The binder covered a surface of a bacterial FeoA-like domain made up of a strand edge, the helices beside it and a neighbouring stretch of loop and strand. The target is annotated as a ferrous iron transport protein, and the binder was a 67-residue minibinder.

Target sequence: MKKSNITAEKQLLLKKLSMANSGDEGRIVSVHGDNRFLSRITSMGLTIGSAINVIQNENKRPILVHARDTMIAINRKECEKILLEVMEK

Starting binder: GVSREEVRRIARDFLAGEYGELEAELPDGTFLDVNLLIEPDDIKLYFFDAKTDELVQVEIVPREELQ

Co-folded model of the target and the binder:
């Protein structure tokens, strides 16, 4: 097939922060929860559109992310409510 | 609230890699979730009511207190 319209575009993957891998680079696209949960996440500097790097995701430990100049440790249960848009490597 | 001694212990354990879930409990039995902001000069600890997500306490621990 010579009629390929597929260019070398970056593909974006949606995944929960709880399922992200070390080294993933992405940004927050949604936070699921009530206003208090949203306020909790925002108080740490994490808002929709925030760029984050996932530093460490190991079972039974908080997930470590880097946002701007801050490393943030977030328990896994909160990360299940945060949706990332991750750039395909 | 969470005592300063316990606040420092949580931060110290985190930096030492000796931690599981980040949790605390008030004397009245209220369970708290803890989120950490790890910055060059300090660690900020945010304590939230585990049921309501309401912010209960914020503590800042300079790194020099953890050495």
């Amino acid at each position: 097939m010579k009629k390929s319209n597929i260019t070398a575009e970056k593909q974006l993957l949606l995944k929960k922060l709880s399922m992200a891998n070390s080294g993933d680079e992405g940004r927050i696209v949604s936070v699921h929860g009530d206003n208090r949960f949203l306020s909790r996440i925002t108080s740490m500097g994490l808002t929709i559109g925030s760029a984050i790097n996932v530093i460490q995701n190991e079972n039974k430990r908080p997930i470590l992310v880097h946002a701007r100049d801050t490393m943030i440790a977030i328990n896994r249960k909160e990360c299940e409510k945060i949706l990332l848009e991750v750039m395909e490597k | 609230g969470v005592s300063r001694e316990e606040v420092r212990r949580i931060a110290r354990d985190f930096l030492a890699g000796e931690y599981g879930e980040l949790e605390a409990e008030l004397p009245d039995g209220t369970f708290l979730d803890v989120n950490l902001l790890i910055e060059p000069d300090d660690i900020k600890l945010y304590f939230f009511d585990a049921k309501t997500d309401e912010l209960v306490q914020v503590e800042i621990v300079p790194r020099e207190e953890l050495q």

All structures and binding outcomes here were computed, and none was measured.

## Variant 1: E39A

Binder E39, on strand 2, only grazed target T70. With alanine there, predicted affinity was essentially unchanged. A39 made no lasting contact, suggesting that the glutamate had contributed little. The starting design remained the current lead.

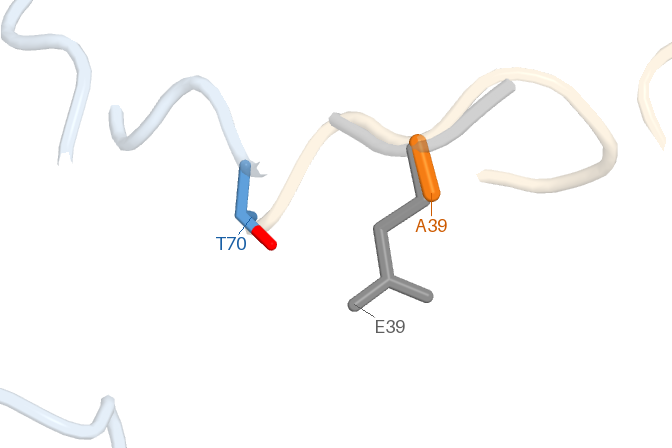
E39A beside target T70, with the old side chain gray, the new one orange and target residues blue. Throughout, dashed lines are the polar contacts of just the one model drawn; the description keeps to bonds found in a majority of the models.

## Variant 2: N35K and A50H

Binder N35, on strand 2, hydrogen-bonded to target R40 and packed against M44, while loop residue A50 brushed target K77. The pair was predicted to bind worse and gave no reliable pose. Lysine may have been repelled by R40, but neither mutation was tested alone.

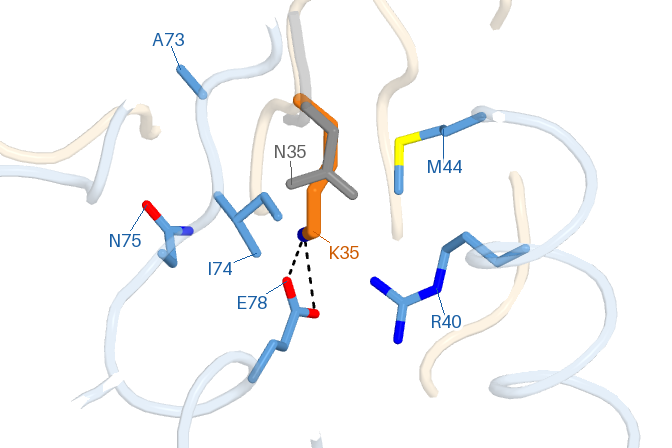
N35K among target R40, M44, A73, I74, N75 and E78.

## Variant 3: I38V

Binder I38 paired its backbone with target M71 and packed against M71 and I72. Shortening it to valine decreased predicted affinity and left the pose uncertain. Valine suits a strand, so the likelier cost was lost hydrophobic contact.

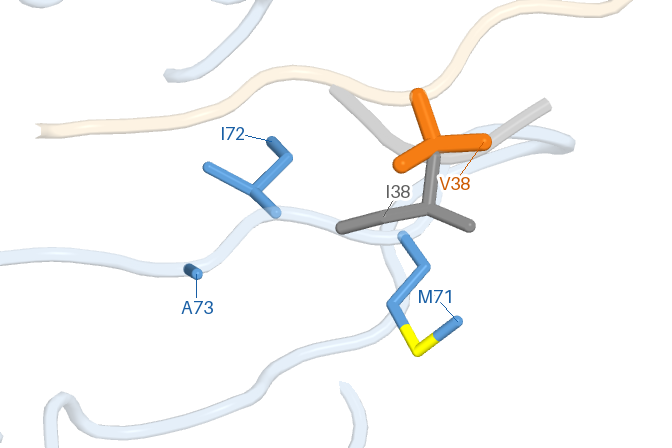
I38V next to target M71, I72 and A73.

## Variant 4: T52Y

Binder loop residue T52 lay just within reach of target R36. With tyrosine in its place the modelled interface deteriorated, and the binder could not be placed with confidence. The threonine's marginal contact did not explain this result.

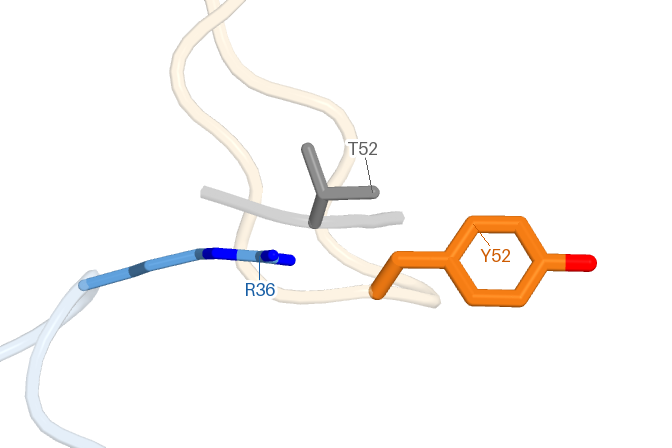
T52Y near target R36.

## Variant 5: F14Y

Binder F14, on helix 1, rested on target L64 and A73. Adding a hydroxyl to the ring improved the modelled interface, and this variant became the current lead.

Y14 kept A73, exchanged L64 for R61 and P62, and formed a hydrogen bond with R61 involving backbone atoms. In the following binder loop, E18 gained a backbone hydrogen bond to R61, Y19 packed on K60 and G20 paired its backbone with K60. Binder Y19 lost P62, and I38 lost I72. The more polar ring probably helped settle the loop against this charged part of the target.

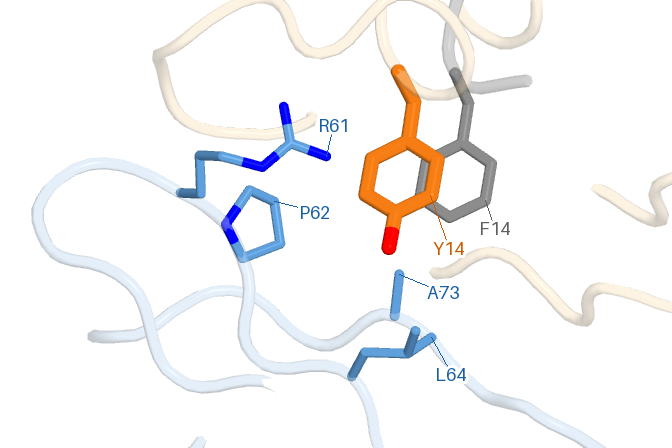
F14Y with target R61, P62, L64 and A73.

## Variant 6: L36N

Binder L36, on strand 2, both packed on target A73 and shared a backbone hydrogen bond with it. The asparagine variant was predicted to bind far worse, with no dependable pose. A polar residue that is less suited to strands may have unsettled the pairing between the two proteins.

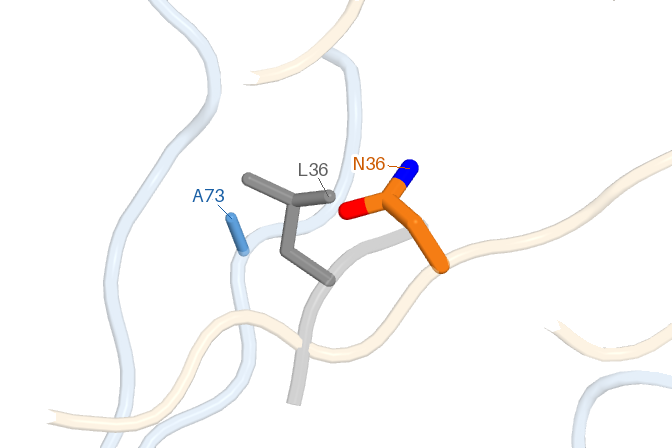
L36N opposite target A73.

## Variant 7: G20P

Binder G20 made a backbone-to-backbone hydrogen bond with target K60. Predicted affinity decreased when it became proline. P20 merely skimmed K60, R61 and P62; binder E18 lost its bond to R61, and E21 lost its contacts with N75 and R76. Proline has no amide hydrogen and restricts the backbone, either of which could have disturbed the loop.

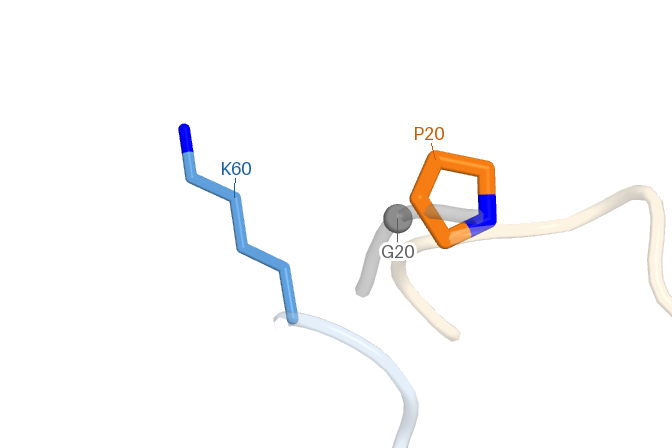
G20P beside target K60.

## Variant 8: D53G

Binder loop residue D53 formed a salt bridge with target R40 and packed against R36, F37 and R40, though it also lay near the like-charged D34. Glycine here was predicted to bind worse, and no trustworthy pose emerged. Losing the bridge and packing probably outweighed any relief from repulsion.

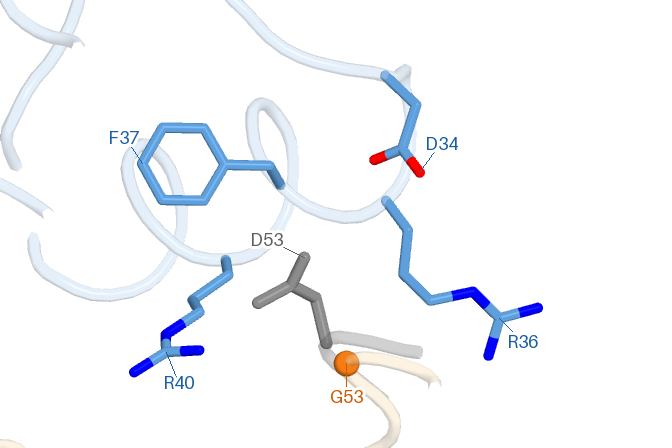
D53G facing target D34, R36, F37 and R40.

## Variant 9: E18D

Binder E18 had a backbone hydrogen bond with target R61. Aspartate kept the charge on a shorter side chain. The modelled interface deteriorated and the pose became uncertain. A backbone contact did not readily explain this, though aspartate may have favored a different loop shape.

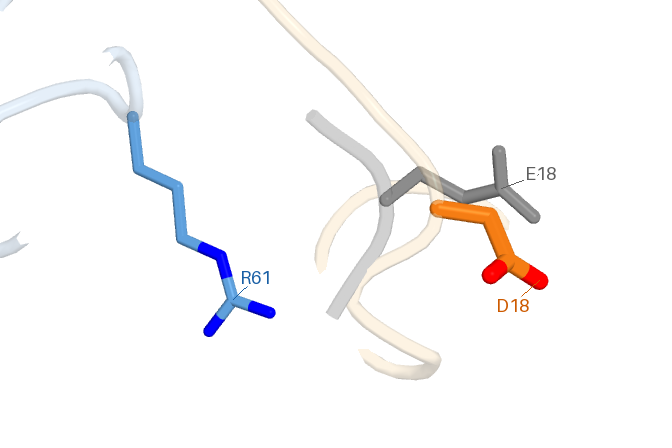
E18D near target R61.

## Variant 10: F48L and D53Q

Both binder residues engaged target R40: F48 packed on it from strand 3, and D53 supplied a salt bridge. Predicted affinity decreased sharply, leaving no reliable pose. Removing an aromatic ring and a negative charge together probably left the arginine poorly partnered, although each mutation's share was unknown.

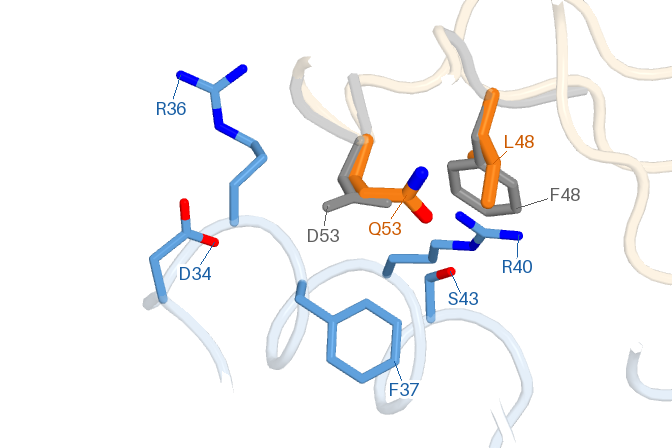
D53Q and F48L, overlaid on the earlier design's pose, with target D34, R36, F37, R40 and S43.

## Variant 11: E21P and F48M

Binder loop residue E21 packed on target N75 and hydrogen-bonded to the backbone of R76, while F48 lay against R40. This variant was predicted to bind much worse and could not be positioned confidently. Proline may have distorted the loop, methionine may have been a poor substitute for a ring, or both.

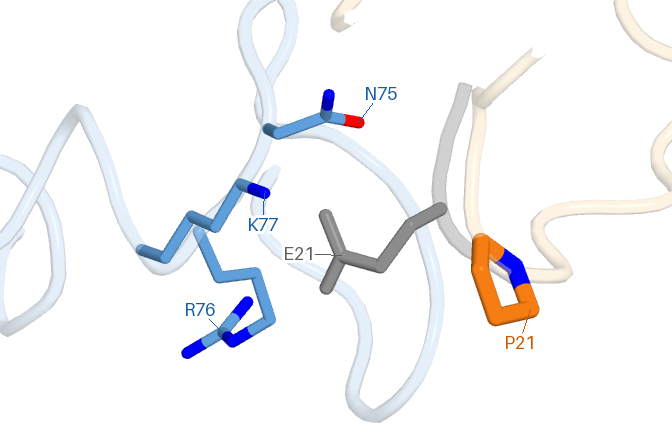
E21P, superimposed on the earlier design's pose, near target N75, R76 and K77.

## Variant 12: N35F and L36M

In the current lead, binder N35 hydrogen-bonded to target R40 and E78 and packed on M44, while L36 paired with and packed on A73. Changing both decreased predicted affinity.

Binder F35 packed against R40, M44, I74 and E78 but lacked the asparagine's hydrogen bonds. M36 kept only the backbone bond to A73. Binder T52 gained a backbone hydrogen bond to R36, while D33 lost its salt bridge to R40. The added packing apparently did not make up for the lost contacts, though the two mutations could not be separated.

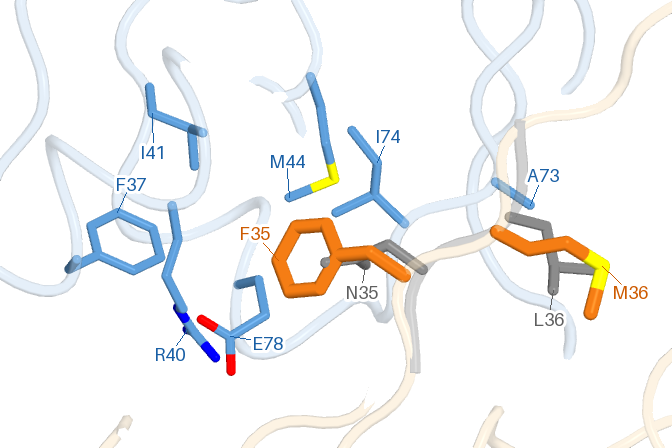
N35F and L36M among target F37, R40, I41, M44, A73, I74 and E78.

## Variant 13: E18N and L36N

Binder E18 had its backbone bond with target R61, and L36 sat against A73. With asparagine at both positions, the modelled interface deteriorated severely and no credible pose remained. L36N alone had caused a large drop, so little could be inferred about E18N.

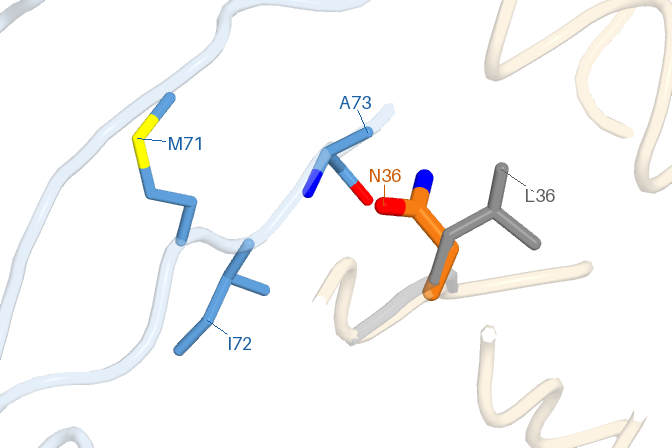
L36N, laid onto the earlier design's pose, beside target M71, I72 and A73.

## Variant 14: L22H and N35R

Binder loop residue L22 packed on target P62 and made a backbone hydrogen bond with N75, while N35 contacted R40, M44 and E78. Predicted affinity decreased greatly, and the pose was unresolved. Histidine may have suited P62 less well than leucine, and arginine would have put positive charge beside R40. Either could have been responsible.

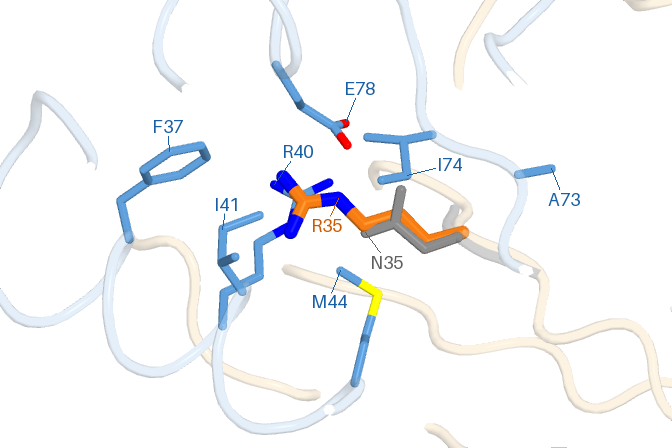
N35R, overlaid on the earlier design's pose, among target F37, R40, I41, M44, A73, I74 and E78.

## Variant 15: F48W

Binder F48 lay against target R40. With tryptophan there, the design was predicted to bind far better and became the current lead, retaining F14Y.

W48 still packed on R40. Binder N35 gained a hydrogen bond to the backbone of A73, and E21 lost its bond to R76. The broader, electron-rich ring plausibly made a better cation–π partner for the arginine. That would fit the losses in both variants lacking a ring here, although each carried a second mutation.

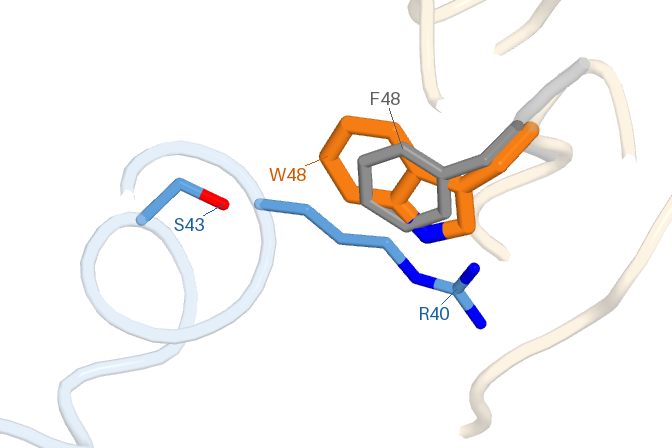
F48W beside target R40 and S43.

## Variant 16: Y19A

Binder loop residue Y19 packed on target K60 and R61. Trimming it to alanine left predicted affinity about the same, and the current lead was kept. A19 only grazed R61 and P62, while binder Y14 and E18 lost their contacts with R61. Why these losses cost so little was unclear, but the ring seemed dispensable.

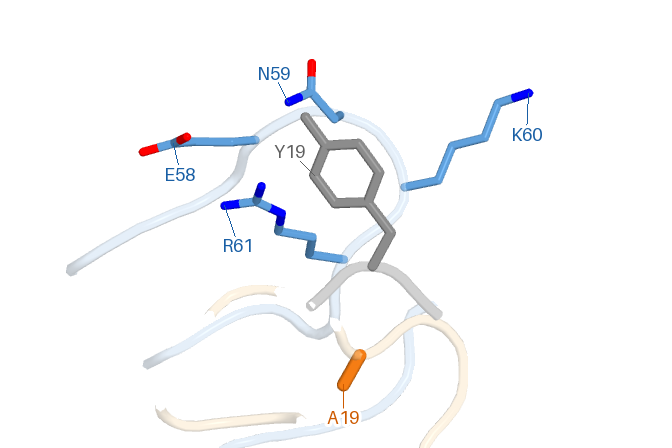
Y19A near target E58, N59, K60 and R61.

## Variant 17: L37F and Y46R

Binder L37, on strand 2, packed on target M44 and I72, whereas Y46, on strand 3, had no stable contact. Together the mutations improved the modelled interface, and both were carried forward.

Binder F37 covered the same two hydrophobic residues, and R46 hydrogen-bonded to both the side chain and backbone of target S43. Binder L36 no longer packed on A73. Fuller hydrophobic coverage or the arginine's long polar reach could have explained the gain; no variant separated them.

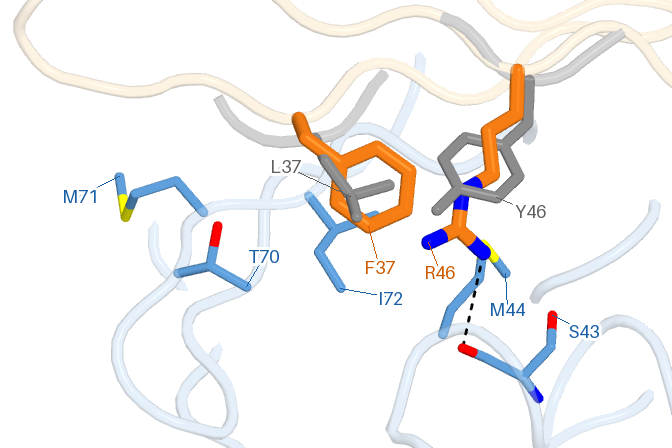
L37F and Y46R with target S43, M44, T70, M71 and I72.

## What the target favors

The best design combined F14Y, L37F, Y46R and F48W. It had a confidently modelled interface and was predicted to bind far better than the starting binder.

Final binder: GVSREEVRRIARDYLAGEYGELEAELPDGTFLDVNLFIEPDDIKLRFWDAKTDELVQVEIVPREELQ

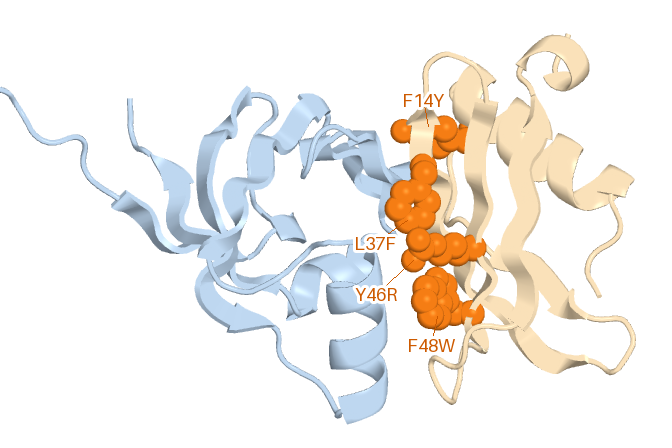
The final complex, with the target pale blue, the binder pale orange and side chains that differ from the start as orange spheres.

The predictions favor a binder strand paired with target M71 and A73, with leucine at binder position 36, isoleucine at 38 and a hydrophobic residue at 37 over M44 and I72. Around target R40, they favor tryptophan at 48 and aspartate at 53, alongside the hydrogen bonds of N35 and the salt bridges of D33. Tyrosine at 14, glutamate at 18 and glycine at 20 suit the target's K60–P62 stretch. Arginine at 46 reaches S43, though its benefit was seen only together with L37F. Binder positions 19 and 39 tolerate alanine.

The predictions disfavor asparagine at binder position 36, proline at 20, tyrosine at 52 and shortening of residues 18, 38 or 53. With less certainty, since the evidence comes from paired mutations, they also disfavor proline at 21, histidine at 22, positive or bulky residues at 35 and loss of the aromatic ring at 48.